The target was a lytic transglycosylase from Burkholderiales.

Target sequence: MDVTSFIALAAVCAPLVHASTARAIVSTESTFNPNAIGVVAGNLTRQPRNPQEALATARSLRDQKRNFSVGLAQINVSNLDRFGLSLEDGFDSCKNLQAMQAVLTECFDRAGPVDGSQGALRRALSCYYSGNFTTGFRHGYVDRVVSDARKTARAPP

Starting nanobody, numbered sequentially along the chain: DVQLVESGGGSVQAGGSLRLSCAASGRTSSILIMAWFRQAPGKEREFVVAINWSNGITSYADSVKGRFTISVDNAKDTVYLQMNSLKPEDTAVYYCAALVLSRGGSDLKQYWGLGTQVTVSS

Modelled complex:
Amino acid sequence: MDVTSFIALAAVCAPLVHASTARAIVSTESTFNPNAIGVVAGNLTRQPRNPQEALATARSLRDQKRNFSVGLAQINVSNLDRFGLSLEDGFDSCKNLQAMQAVLTECFDRAGPVDGSQGALRRALSCYYSGNFTTGFRHGYVDRVVSDARKTARAPP
Amino acid sequence: DVQLVESGGGSVQAGGSLRLSCAASGRTSSILIMAWFRQAPGKEREFVVAINWSNGITSYADSVKGRFTISVDNAKDTVYLQMNSLKPEDTAVYYCAALVLSRGGSDLKQYWGLGTQVTVSS
């Protein structure tokens, strides 16, 4: 998915997430690949090449009771289940971004008040990555997302 | 295929107002998102505003919030951009874009108008 299209899509499908943050998460999670599948504690031999292959692969992983994430923002299957979303919905680019916003918003709420807006964002990104406020820092996920967001941020007008 | 025709561009003094129109034709029922982008000379194309065609949710770039308003006439498949309190920094070519998701929602096609010039003098 090209970045110009992503910017407009995220603006209306995830309007509560700052544009640079949404872009950095999706760049880090899938490199803008709407068919991406990430398996926890494992690897696919290759990524799916089309939506039909992606859905078939995801259904096989679910039948094996694997822990995996799907689509642009790498929405974990446990979050799909919590939100009443199907695997097919997880590969829908707009619904995937809506779920990203929902998870990130919950993570901001759980992060609570902290010094500075960047502190809250960093804690929320760790929560988005792992469900806790520590693993995303230890694994370097928070630093990767923040670094990418700063690279794409424009100087103030 | 979707075709887009912008109109309403022109020259105004700072503090003035303009209203841009973008008329969509062709497979307009397939449109998910309508958006405005702008490009000033020597700069990259910049997001201005988008609207979700089906649910009306809008999102504005910070630089235009409170000054610009997007609206839709569904009967005419037309979007409007009301631009108030214009600044010299708003000078650019304004492009209308339509985004269409393919079957399954994983592939996004873009359609662009030719653009309309907006010039704001100080």

All structures and effects on binding described here came from computational prediction, and none was measured.

## Design 1: G104Y

With G104Y, the nanobody was predicted to bind better than the starting design. Gly104, in CDR3, had only grazed the target's Phe91 and Asp92, whereas tyrosine packed against Pro51 and Gln52 in a target helix. The ring probably supplied a packing surface that glycine could not offer. This design became the reference.

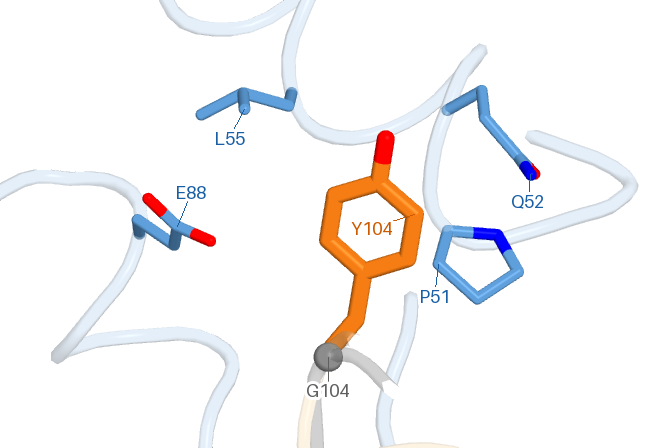
G104Y beside Pro51, Gln52, Leu55 and Glu88, with the old side chain gray, the new one orange and target residues blue. These views use one predicted model apiece and draw its polar contacts as dashes; only those that persist from model to model count as bonds in the text.

## Design 2: Y104F

Y104F left predicted binding essentially unchanged. Phenylalanine kept the packing against the target's Pro51 and Gln52, and the binder's Ser106 gained contact with target Phe91. The ring therefore seemed to matter more than the hydroxyl. The reference kept Tyr104.

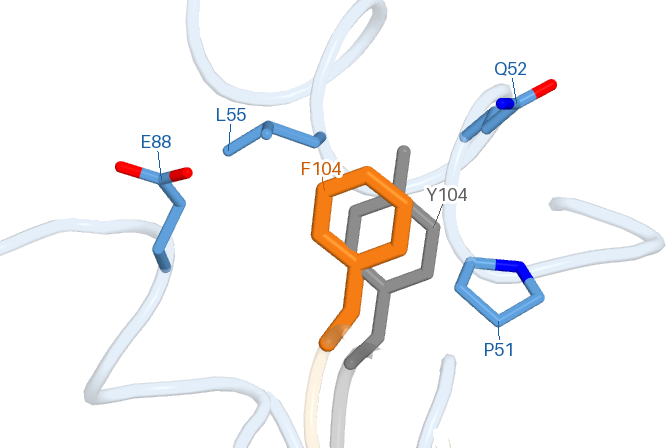
Y104F with target residues Pro51, Gln52, Leu55 and Glu88.

## Design 3: S106V/D107F

The CDR3 pair S106V/D107F was expected to be a far weaker binder. In the reference, Ser106 packed on the target's Pro34 and hydrogen-bonded to Asn35, while Asp107 lay at the fringe of Asn35 and Pro51. The variant could not be placed reliably on the target. Valine lacks serine's hydroxyl and phenylalanine adds considerable bulk, so either could have been responsible. Neither was kept.

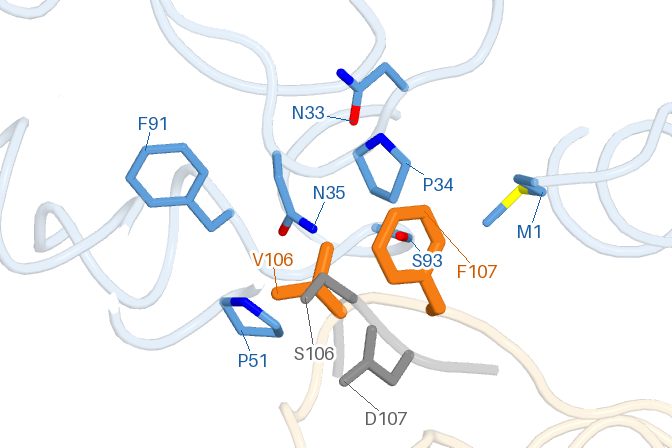
S106V/D107F laid onto the reference pose, near target Pro34, Asn35, Pro51 and Phe91.

## Design 4: G105I

Predicted binding was weaker with G105I. The backbone of Gly105 in CDR3 had hydrogen-bonded to the target's Ser93, including a backbone-to-backbone bond. Isoleucine packed on Glu88 and Asp92 instead, and the binder's Ser106 lost target Pro34, although some contacts formed elsewhere. A branched side chain probably hindered the close approach that glycine allowed. Gly105 was retained.

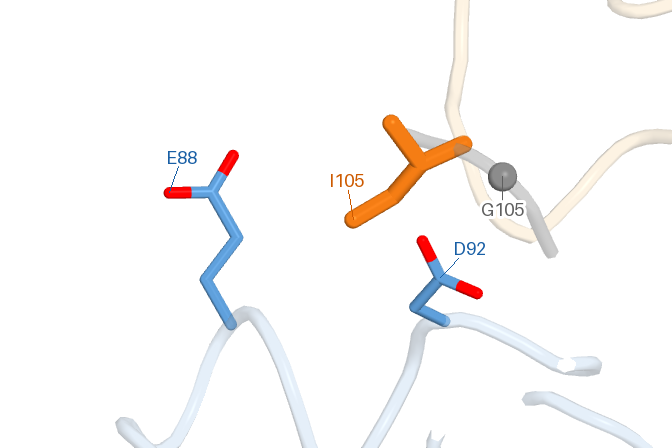
G105I with target residues Glu88 and Asp92.

## Design 5: I33V/L99V

I33V/L99V was predicted to bind much worse. Ile33 in CDR1 had rested on the target's Leu9 and Val12, and Leu99 in CDR3 on Ser5, all in the N-terminal helix. With both shortened, no dependable pose emerged. Packing along the helix may have become too sparse, but the effects could not be separated, and the pair was discarded.

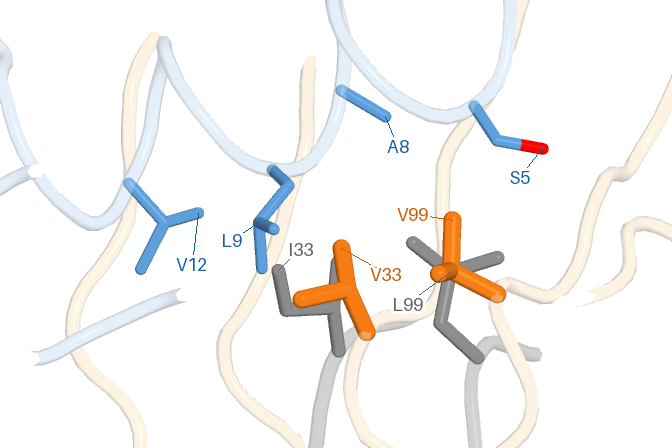
I33V/L99V with target residues Ser5, Ala8, Leu9 and Val12.

## Design 6: N52I/G105D

N52I/G105D was expected to hurt binding. Position 52 in CDR2 packed on the target's Val12 with either side chain. Asp105, however, lost glycine's hydrogen bonds to target Ser93 and only brushed Pro51, while the binder's Tyr104 left Pro51 and Gln52. The loss of the Ser93 bonds echoed G105I, although a contribution from N52I could not be excluded. The reference was unchanged.

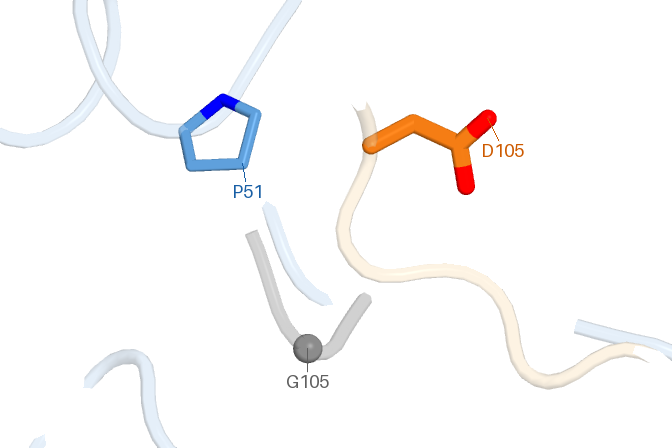
G105D near target Pro51, with the old binder laid onto the new pose.

## Design 7: Y104R/S106D

For Y104R/S106D, predicted binding was far weaker, and no reliable complex was obtained. The pair put charges in place of the ring that packed on target Pro51 and Gln52 and the serine that contacted Pro34 and Asn35. Both sites may favor neutral side chains, though neither substitution was tested alone. The design was set aside.

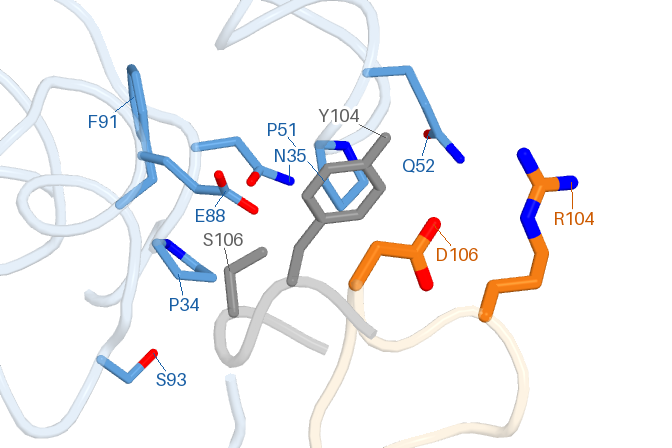
Y104R/S106D laid onto the reference pose, near target Pro34, Asn35, Pro51 and Gln52.

## Design 8: I33V/Q110A

I33V/Q110A was expected to be a much stronger binder. Val33 packed on the target's Ala8 and Val12, where isoleucine had met Leu9 and Val12, and the binder's Leu99 picked up Leu9. In CDR3, Ala110 gave up glutamine's hydrogen bonds to target Asp2 and Ser5 and made only marginal contact with Ser5.

The smaller side chains may have let the helix settle more closely, although neither could be credited alone. Since I33V was tolerated here, the outcome of Design 5 probably arose from L99V or from that combination. This design became the reference.

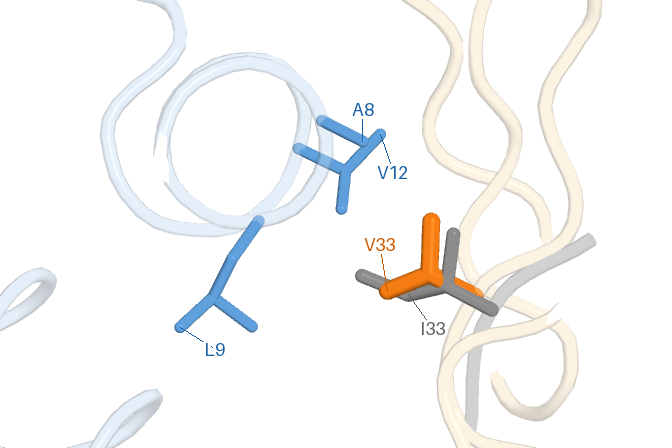
I33V with target residues Ala8, Leu9 and Val12.

## Design 9: V33L

V33L made predicted binding much weaker. Leucine kept the target's Ala8 and Val12 and added Leu9, but the binder's Gly105 lost its backbone bond to Ser93, and Ser106 lost Pro34. The longer, differently branched side chain may have shifted the binder enough to loosen CDR3. Val33 stayed.

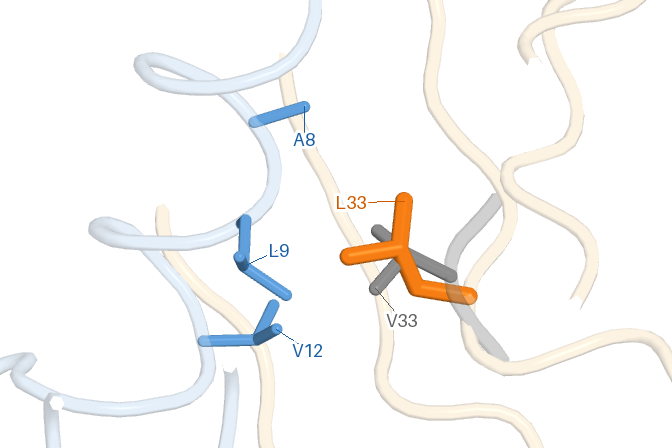
V33L with target residues Ala8, Leu9 and Val12.

## Design 10: L101K

L101K was expected to help binding. Leu101 in CDR3 had made no consistent contact, whereas lysine formed a salt bridge with Asp92 in a target loop. The binder's Tyr104 also gained target Leu55, and Ser106 gained Phe91. The charge pair plausibly steadied CDR3 against this surface, and the design became the reference.

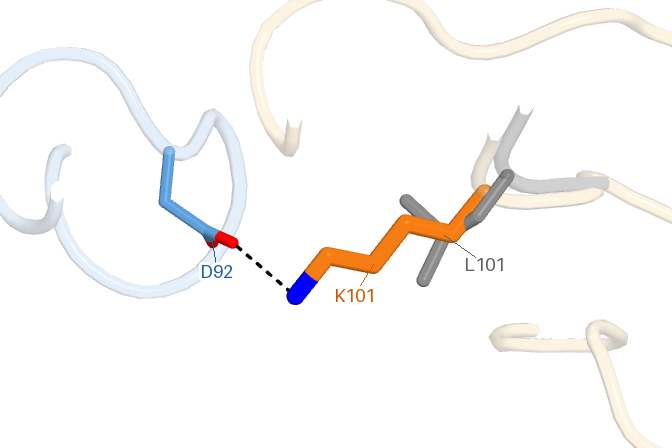
L101K with target residue Asp92.

## Design 11: A35I/S106D

The A35I/S106D design was predicted to bind far worse and had no trustworthy pose. Ala35 in CDR1 had lightly touched the target's Ala8, where isoleucine might have crowded the helix. Ser106 had packed on target Pro34 and Phe91 and hydrogen-bonded to Asn35. Aspartate might fit poorly there, but as in Design 7 its effect was not isolated. Neither substitution was adopted.

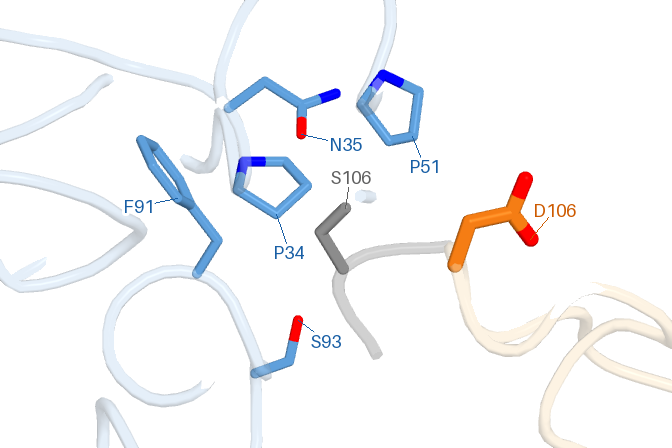
S106D laid onto the reference pose, near target Pro34, Asn35 and Phe91.

## Design 12: V33A/Y104G

V33A/Y104G was expected to hurt binding severely. Ala33 lost the target's Ala8 and scarcely reached Val12, and Gly104 gave up the packing on Pro51, Gln52 and Leu55. The binder's Gly105 and Ser106 also lost their hydrogen bonds to the target. Removing the ring reversed the substitution of Design 1, so it probably contributed. The reference was retained.

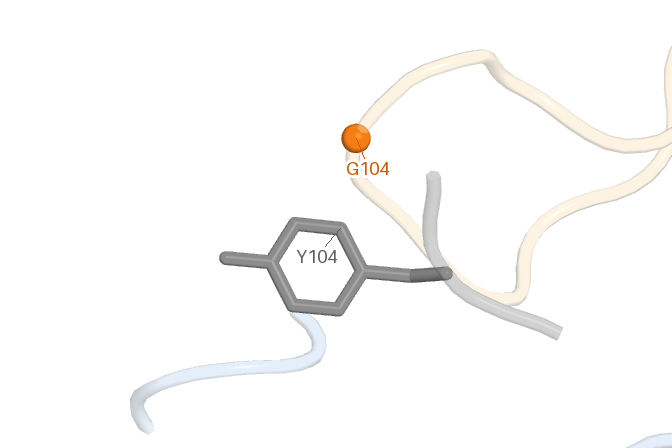
Y104G, with the old binder laid onto the new pose and no target residue close enough to be drawn.

## Design 13: I51L

I51L was predicted to bind about as well as the reference. Both side chains at this CDR2 position only skimmed the target's Val12, although the binder's Ile57 gained contact with it. The position appeared peripheral, and Ile51 was kept.

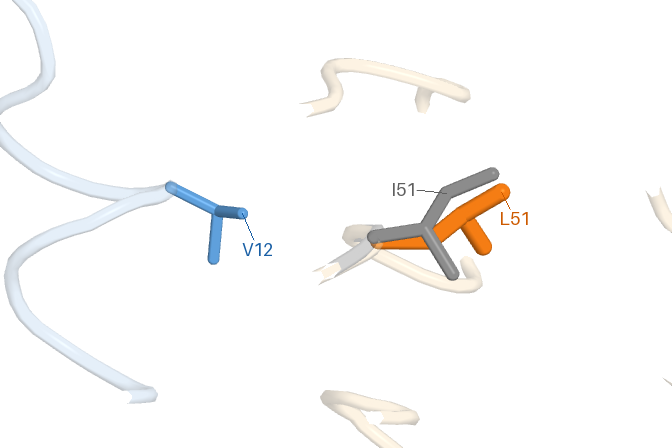
I51L with target residue Val12.

## Design 14: L32I

Predicted binding was similar after L32I. Leu32 in CDR1 had grazed the target's Leu9 and Cys94, and isoleucine grazed only Leu9. An added hydrogen bond from the binder's Gly105 backbone to target Ser93 brought no evident benefit. The substitution was not carried forward.

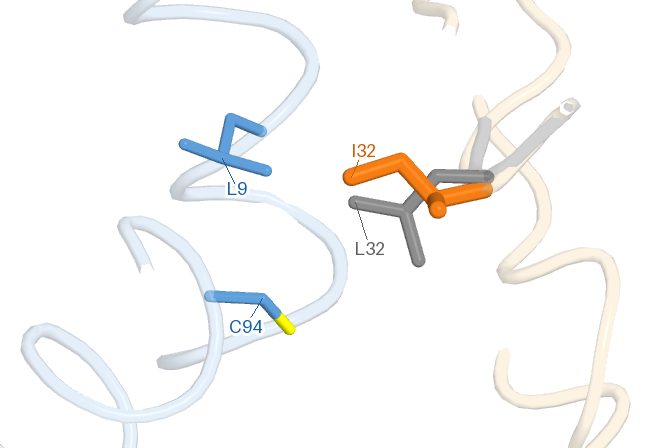
L32I with target residues Leu9 and Cys94.

## Design 15: V33N

With V33N, the nanobody was expected to be a far weaker binder, and its pose became uncertain. Valine had packed on the target's Ala8 and Val12. Asparagine is similar in size, but these nonpolar side chains offer its amide no hydrogen-bond partner, which probably explained the loss. Val33 was again retained.

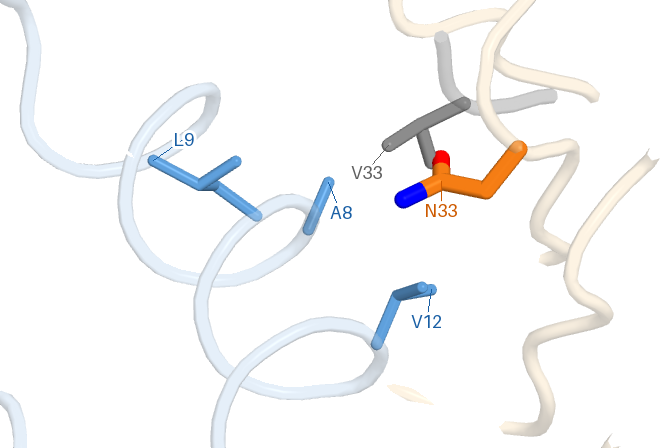
V33N with target residues Ala8, Leu9 and Val12.

## Design 16: L108I

L108I was expected to make little difference to binding. Leu108 in CDR3 had packed on the target's Met1 and Leu9, and isoleucine kept only Met1. New contacts from the binder's Leu99 to target Ala8 and from Gly105 to Ser93 may have compensated. The reference kept Leu108.

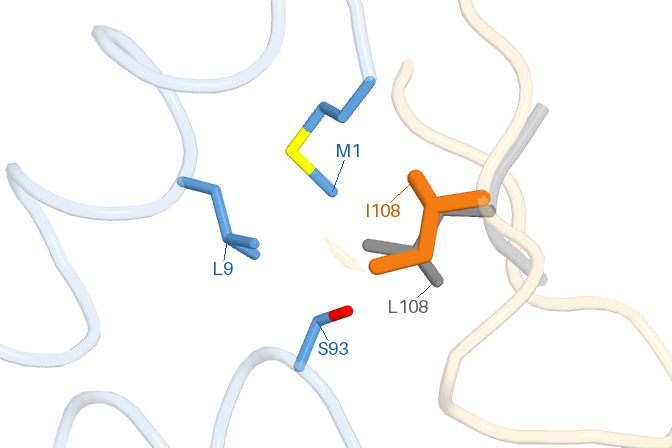
L108I with target residues Met1, Leu9 and Ser93.

## Design 17: L99S

Predicted binding was much weaker with L99S. Leucine had packed on the target's Ser5 and Leu9, whereas serine hardly reached Ser5. The binder's Phe47 also lost target Ala8, Tyr104 lost Pro51, and the Lys101 salt bridge disappeared. Together with Design 5, this suggested that leucine's nonpolar reach supported the wider interface. Leu99 stayed.

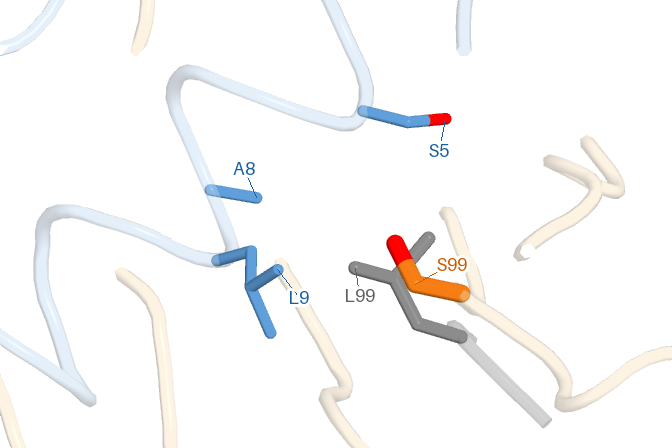
L99S with target residues Ser5, Ala8 and Leu9.

## Design 18: Y104W/L108Y

Y104W/L108Y was predicted to bind worse. Trp104 kept the target's Gln52 but lost Pro51 and Leu55. Tyr108 retained Met1 and Leu9 while adding packing on Ser93 and a hydrogen bond to Asp92, and further contacts appeared elsewhere. A poorer fit of the larger ring at 104 may have outweighed these gains, but neither substitution was isolated. The pair was not kept.

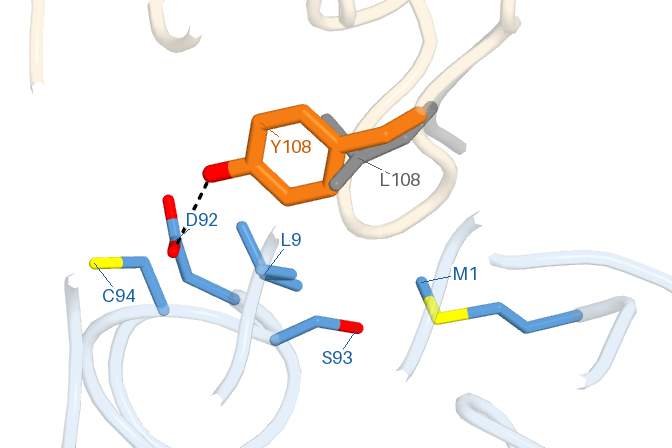
L108Y with target residues Met1, Leu9, Asp92, Ser93 and Cys94.

## The final design

The best design overall was Design 10, carrying I33V/L101K/G104Y/Q110A. It had a confidently modelled interface and was predicted to bind far better than the starting nanobody.

Final sequence: DVQLVESGGGSVQAGGSLRLSCAASGRTSSILVMAWFRQAPGKEREFVVAINWSNGITSYADSVKGRFTISVDNAKDTVYLQMNSLKPEDTAVYYCAALVKSRYGSDLKAYWGLGTQVTVSS

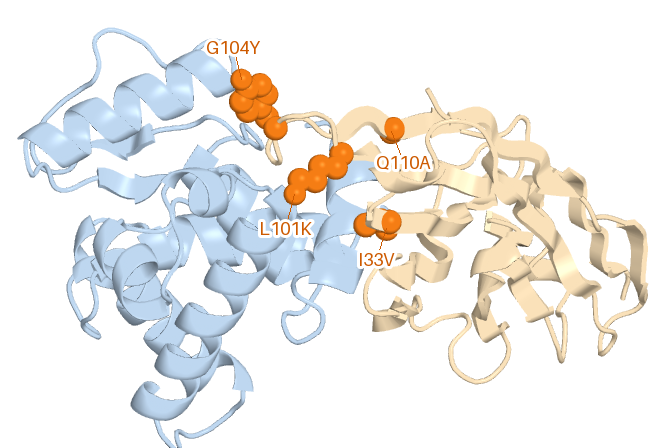
The final complex, with the target pale blue, the binder pale orange and side chains that differ from the start as orange spheres.

## What the predictions favored

Along the target's N-terminal helix, the predictions favored closely fitted nonpolar side chains. The binder's Val33 suited Ala8 and Val12, where leucine and asparagine fared much worse, and Leu99 covered Ser5 and Leu9, where shortening was disfavored. Alanine at 110 was favored together with Val33, despite the hydrogen bonds lost. Framework residues Phe37, Phe47 and Trp112, with Ala50, Asn52, Ile57 and Ser59 in CDR2, completed the contacts on and beside this helix, but were not varied individually.

In CDR3, the predictions favored lysine at 101 opposite the target's Asp92, tyrosine or phenylalanine at 104 against Pro51 and Gln52, and glycine at 105 for backbone bonding to Ser93. Ser106, bonded to target Asn35, appeared best left alone, although it was only ever replaced alongside another residue. Binder positions 32, 51 and 108 accepted exchanges between leucine and isoleucine without benefit. The substitutions to avoid were chiefly those that thinned or polarized the helix packing, or that gained local contacts while dislodging CDR3.